# Shaping a minibinder against a SpoIIAA-like protein

The target is a SpoIIAA-like protein from Tropicimonas, or possibly one domain of it. Its binding site is a largely helical surface where leucines and methionines form a hydrophobic patch edged by polar residues.

Target sequence: MPCPFRIHEDLHLLRVRYEGNVTLEEHRALETNIIAEPAFRVDLMRLSDCSRLTETDLGLTDFMPFLDRLQARVAGVEGRIRWAILAPSDLSYGMAHMWRSLLESSPTFDVRIFSDVEELLEFLDLDRPGMAEMLELDHGPTSA

Starting minibinder, 70 residues: SPHDPNYARVFVRMFRRFIPLLKDSPDPDAQELRDLYDRFVEAVKRDPDSPEAKRLAEQMLEVVRRLRRQ

This is the structural model for those sequences.
Amino acid sequence: MPCPFRIHEDLHLLRVRYEGNVTLEEHRALETNIIAEPAFRVDLMRLSDCSRLTETDLGLTDFMPFLDRLQARVAGVEGRIRWAILAPSDLSYGMAHMWRSLLESSPTFDVRIFSDVEELLEFLDLDRPGMAEMLELDHGPTSA
Amino acid sequence: SPHDPNYARVFVRMFRRFIPLLKDSPDPDAQELRDLYDRFVEAVKRDPDSPEAKRLAEQMLEVVRRLRRQ
């Protein structure tokens, strides 16, 4: 499954992991499945783990409708939603940078891009012993 | 360097399919984006790590943000 996700209610966190080659169809299915979860809340903090992303055919044309729906969904949220993106490669960083830049017109999201897991966890206020393992952030390609 | 990644080549790909959709638009922002992309592709061919390639990439993002606000 190229886009596994989990909602950690106790952390108020939506975690998504992007793996391999993510297609438009898979990203649409991901969005649908997340919204259908009973635990889904529009104001969840977000962690997008792009450390296993190796390829994508997605581009600007594909992202715009998702951004429109996302921005509409959070339009009533007061305060800021923290969104951490783990993007250690040129590919993952380029996608994350475009994503963050397109969201800059919305005051709702505080989007930040990391190559380091410990800095990412500090940003989310999750820098505790064992957290990287619990959030499956220690399964990157370094084992290969 | 891991904290200064080269995203220029990724941007060439991510904009590639969008630019032809602007071909016949009379919108000045669409025309500007087409011109920026042509210059960006040439700058990336010369040196994807150059300050010019990075500057053009950021200018393209700003034009896209303007187009989205319409």

Every structure and binding outcome described here comes from computational prediction, not from measurement.

At the start, the binder's helix 1 lies across target L60, G94 and M98, its helix 3 meets target H97, S101 and L102, and its N-terminal loop reaches target D90 and Y93. Each candidate carries mutations to the parent, the best binder so far.

## Helix 3 beside target S101

Candidate 1 makes the mutation L61->F, and predicted affinity is much lower. The ring touches target H97, M98 and S101, as the leucine does, but binder Y7 loses target H97 and binder F11 loses target M98. The extra bulk may displace helix 1.

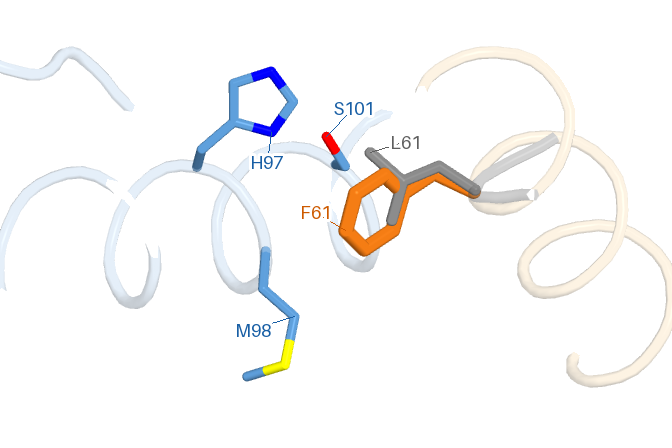
L61->F beside target H97, M98 and S101, with the old side chain gray, the new one orange and target residues blue. In every panel, a dashed line is a polar contact in that particular model; the text counts only contacts that most of the models share.

Candidate 2, L61->G, is expected to hurt greatly. Glycine removes the side chain that covers target H97, M98 and S101, and the binder can no longer be placed reliably. Lost hydrophobic contact and a floppier helix are both plausible causes.

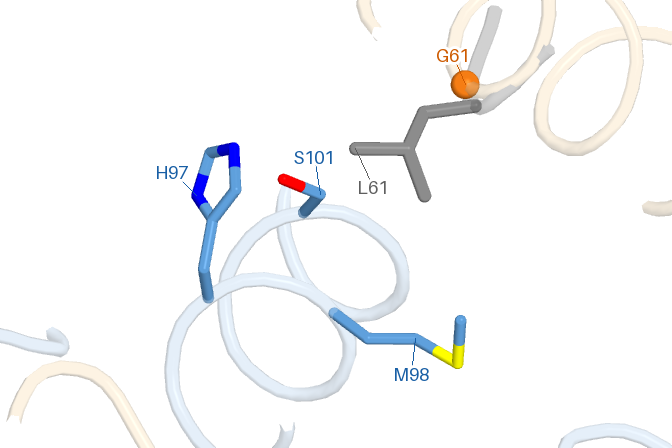
L61->G, laid onto the parent's pose, with target H97, M98 and S101.

With P5->V/R65->K, candidate 3 leaves predicted affinity about the same, so the parent stays. Valine keeps proline's contacts with target D90 and Y93. Lysine retains the salt bridge to target E104 but drops the hydrogen bond to the target S101 backbone, which suggests that bond is dispensable here.

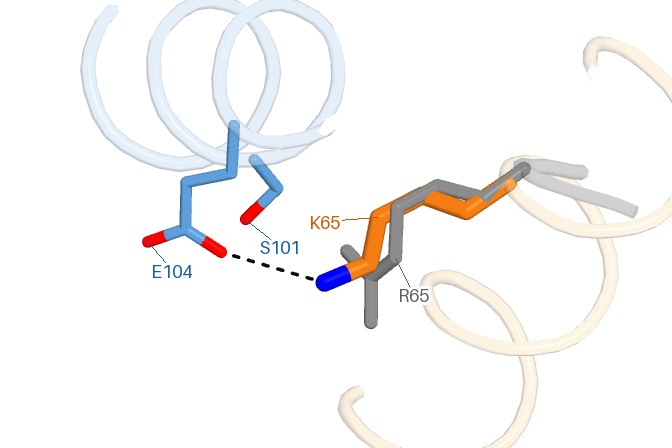
R65->K with target S101 and E104.

## The N-terminal loop and the start of helix 1

Candidate 4 introduces D4->P and is predicted to bind more tightly, becoming the parent. Neither residue holds a steady target contact, although binder F18 gains a backbone hydrogen bond to target T61. Proline may stiffen the loop, but local contacts do not explain the gain.

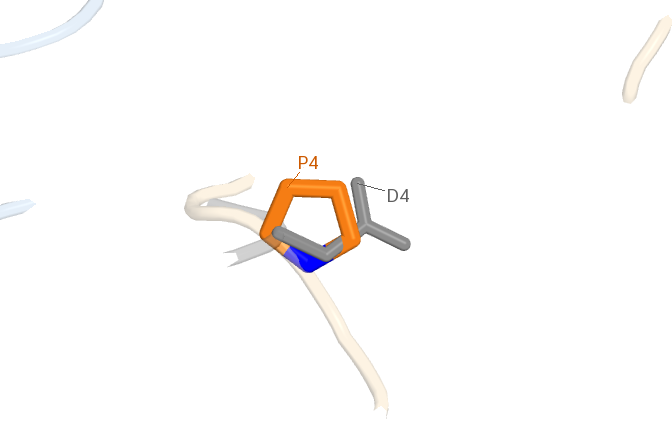
D4->P, with no target residue near enough to draw.

For candidate 5, Y7->F, the predicted effect is negative. The ring still lies against target Y93 and H97, while hydrogen bonds from binder R13 and F18 to target T56 and T61 disappear. Tyrosine's hydroxyl seems to matter, though it has no evident partner.

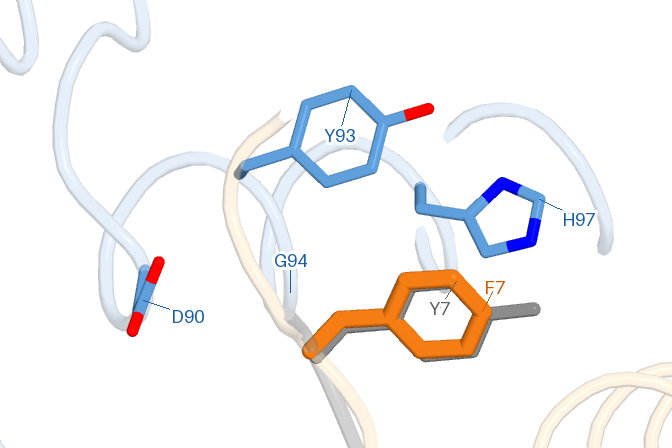
Y7->F among target D90, Y93, G94 and H97.

## The surface around target H97 and M98

Candidate 6 combines A57->D/L61->F and is predicted to bind far more weakly. Unlike alanine, the aspartate reaches target H97 and hydrogen-bonds to it, while position 61 trades target H97 for L102. Contacts along helix 1 shift, so the ring may again be crowding that helix.

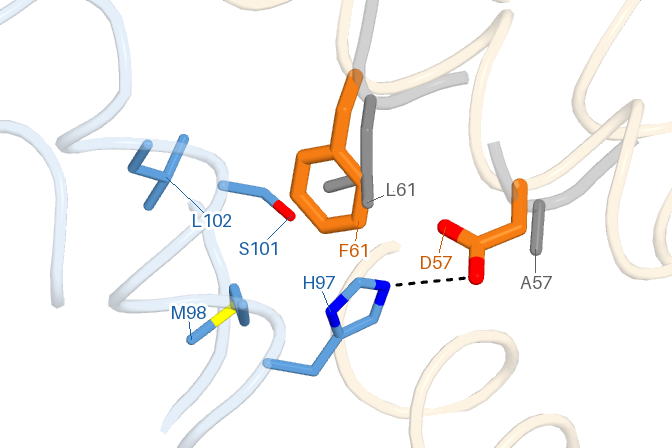
A57->D/L61->F with target H97, M98, S101 and L102.

Candidate 7, F11->I/A57->D, is expected to help, and both mutations are carried forward. The smaller isoleucine keeps phenylalanine's contacts with target G94, H97 and M98. Binder D57 takes over from binder E58 in hydrogen-bonding to target H97, and the N-terminal loop settles against target S89, D90 and Y93. Less bulk may allow a closer fit, but neither mutation is tested alone.

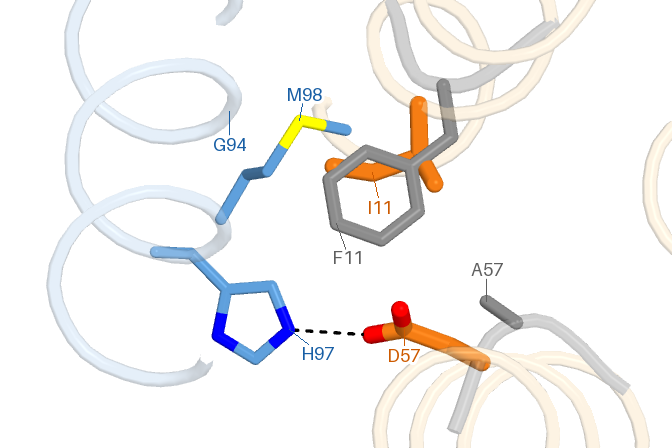
F11->I/A57->D with target G94, H97 and M98.

In candidate 8, H3->P/L61->F, predicted affinity is higher, making this the new parent. Proline keeps histidine's contact with target Y93. Where the parent's leucine meets target H97 and S101, phenylalanine meets M98, S101 and L102. Binder S1 and R68 gain hydrogen bonds to target S115 and the L102 backbone, respectively.

Both earlier candidates with F61 also carry F11, so the smaller I11 may make room for the ring. That remains an inference, since P3 arrives at the same time.

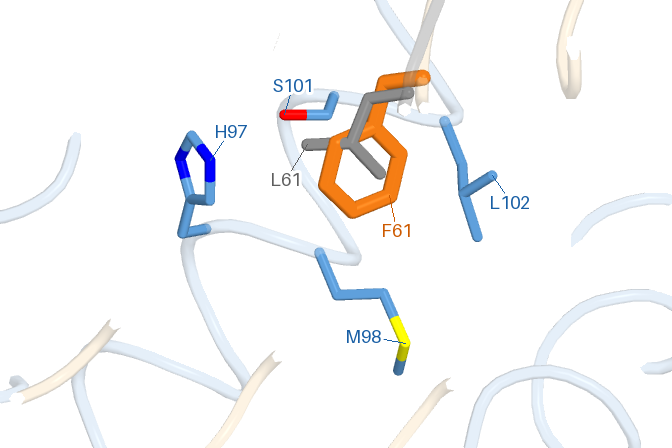
L61->F with target H97, M98, S101 and L102.

## The N-terminal loop and the far end of helix 3

The predicted effect of S1->L/P3->R, candidate 9, is negative. Leucine cannot supply serine's side-chain hydrogen bonding, and the link to target S115 goes, as does position 3's contact with target Y93. Binder P4 also loses its hold, suggesting that this stretch lifts away as a unit.

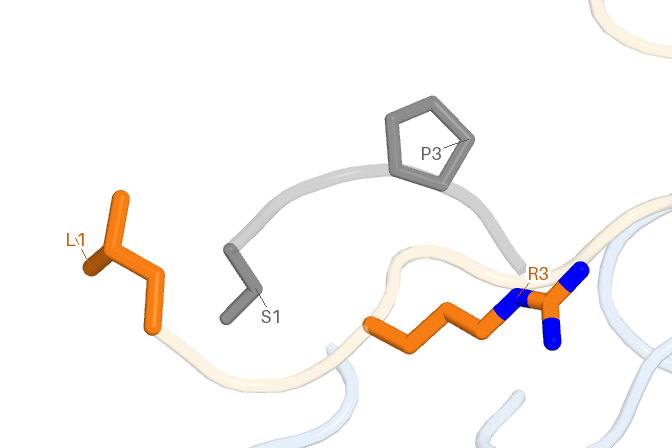
S1->L/P3->R, with the parent laid onto the new pose and no target residue near enough to draw.

Candidate 10 carries P4->S/R69->N and is expected to hurt. Serine gives up proline's contacts with target S89, D90 and Y93, and binder S1 and P3 detach too. Position 69 has no stable contact in either form, so a loosened loop is the likelier cause.

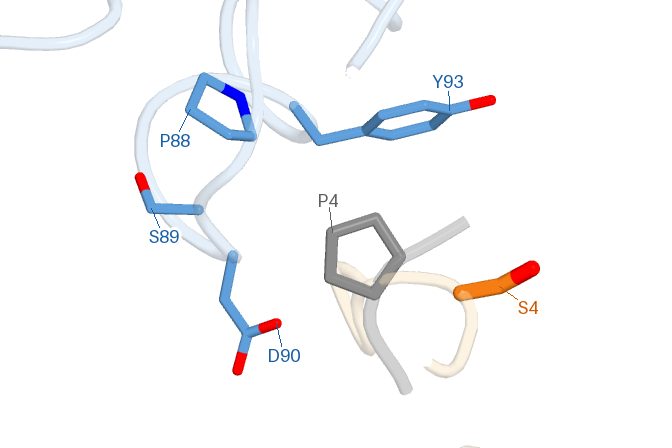
P4->S with target P88, S89, D90 and Y93.

With P4->R/F61->L, candidate 11 has much lower predicted affinity. Arginine loses the same loop contacts, while leucine gives up target M98 and L102 and returns to H97. Leucine may underfill the space now that position 11 is smaller, though the two mutations' effects cannot be separated.

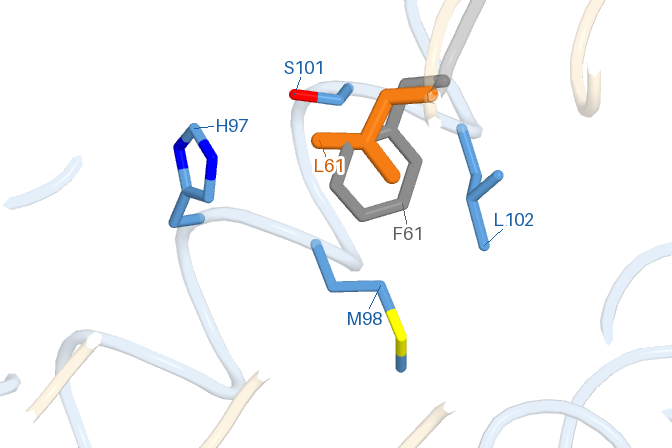
F61->L with target H97, M98, S101 and L102.

Candidate 12, L21->A/R65->H, is predicted to bind about as well as the parent and is not kept. Alanine loses only a glancing contact with target T61. Histidine preserves the hydrogen bond to the target S101 backbone and exchanges the E104 salt bridge for contact with target L102 and S105. Binder V64 loses its contacts, so gains and losses may cancel.

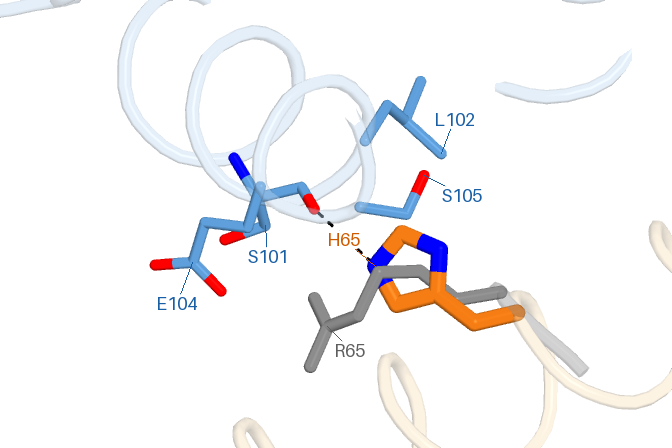
R65->H with target S101, L102, E104 and S105.

Candidate 13 makes P4->E/N6->H and is predicted to bind more weakly. Both new residues merely graze target D90, replacing proline's close fit and asparagine's backbone hydrogen bond. Glutamate could be repelled by that aspartate, but serine and arginine at position 4 accompany similar losses, which points toward the missing proline.

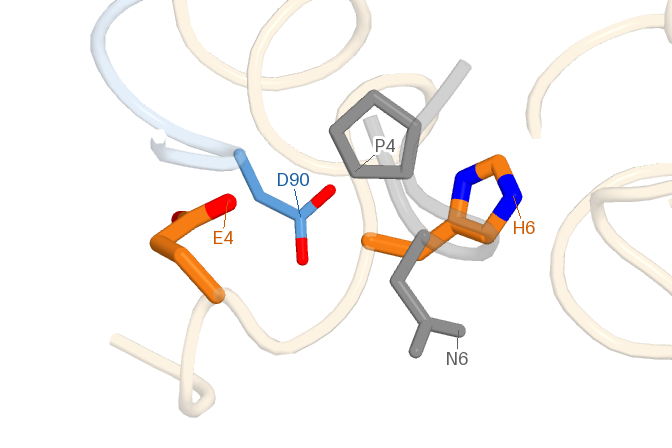
P4->E/N6->H near target D90, with the parent laid onto the new pose.

## Along helix 1

For R17->H, candidate 14, the predicted effect is neutral, and the parent stands. In this parent the arginine only brushes target D57 and T61, and histidine still brushes T61, so there is apparently little to lose.

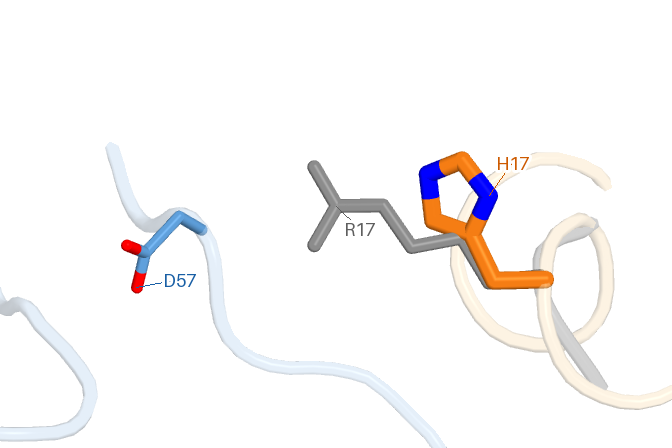
R17->H near target D57.

Candidate 15, Y7->R, lowers predicted affinity sharply. Tyrosine spans target D90, Y93, G94 and H97. Arginine forms a salt bridge with target D90 and keeps Y93 but leaves G94 and H97, and the binder's loop sheds contacts. A charge pair appears to be a poor substitute for a broad ring lying over the space that a glycine leaves open.

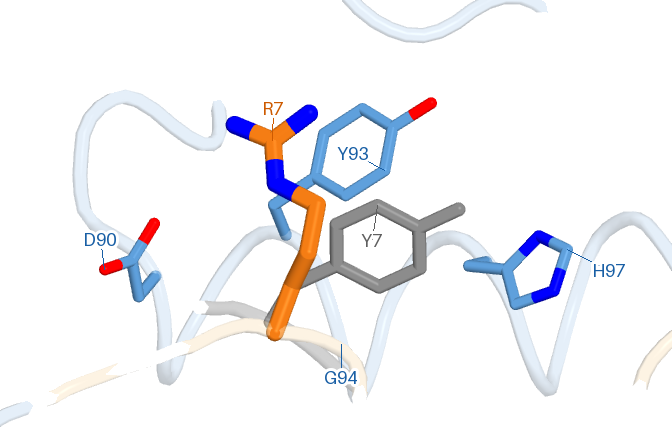
Y7->R with target D90, Y93, G94 and H97.

Candidate 16 pairs Y7->T/V64->W, and the predicted effect is strongly negative. Threonine reaches target Y93 and G94 but not D90 or H97, and binder N6 loses its backbone hydrogen bond to target D90. Tryptophan adds target M64 to valine's contacts with L60 and L102, while binder R68 loses its bond to the target L102 backbone. The missing tyrosine, the added bulk or both could be responsible.

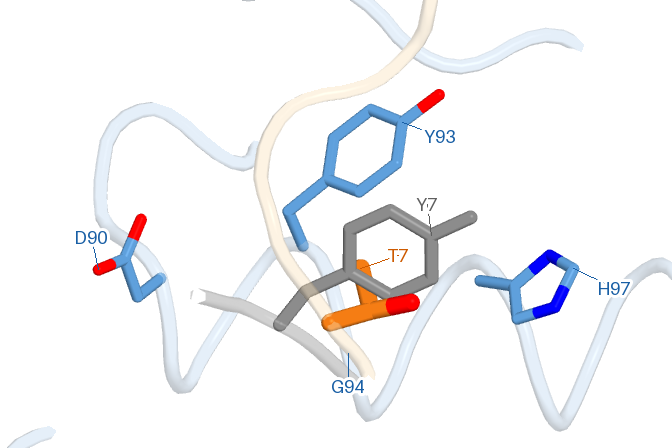
Y7->T with target D90, Y93, G94 and H97.

Predicted affinity is essentially unchanged by P20->E, candidate 17, which is not carried forward. Neither residue steadily engages the target. New contacts from binder F15 to target M98 and binder R17 to target T61 bring no evident benefit.

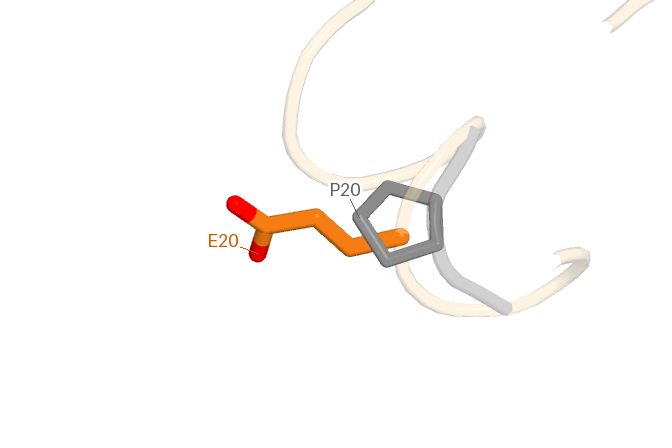
P20->E, with no target residue near enough to draw.

## The whole interface

The best design is candidate 8, which carries H3->P/D4->P/F11->I/A57->D/L61->F. Its interface is modelled with confidence, and it is predicted to bind far more tightly than the starting design.

Final sequence: SPPPPNYARVIVRMFRRFIPLLKDSPDPDAQELRDLYDRFVEAVKRDPDSPEAKRLDEQMFEVVRRLRRQ

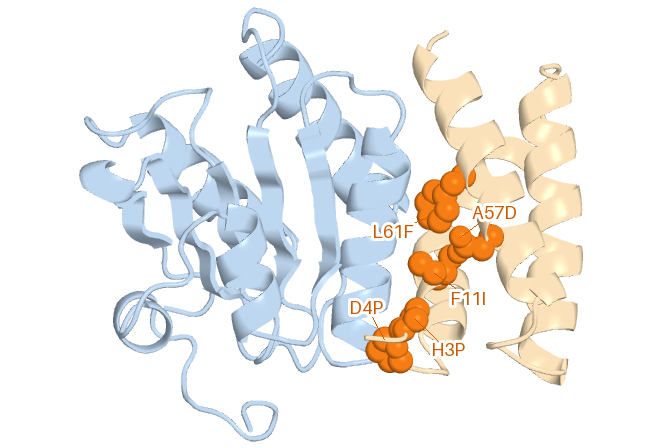
The final complex, with the target pale blue, the binder pale orange and side chains that differ from the start as orange spheres.

The predictions favor a hydrophobic center whose side chains are sized to suit one another. Binder F61 covers target M98, S101 and L102, with the compact binder I11 over target G94 and H97. Binder Y7 is preferred to every replacement tried, even phenylalanine. Binder V10, M14, F15 and F18 extend the hydrophobic face but are never varied.

At the edges, the predictions favor a proline-rich loop, especially binder P4, against target S89, D90 and Y93. Binder D57 offers a hydrogen-bond partner to target H97, and binder R68 a positive charge to target D68, though neither contribution is isolated. Binder positions 17, 20, 21 and 65 tolerate the substitutions tried. The changes to avoid, by these predictions, are glycine at binder position 61, phenylalanines at both 11 and 61, loss of the tyrosine at 7, and mutations that pull the N-terminal loop off the target.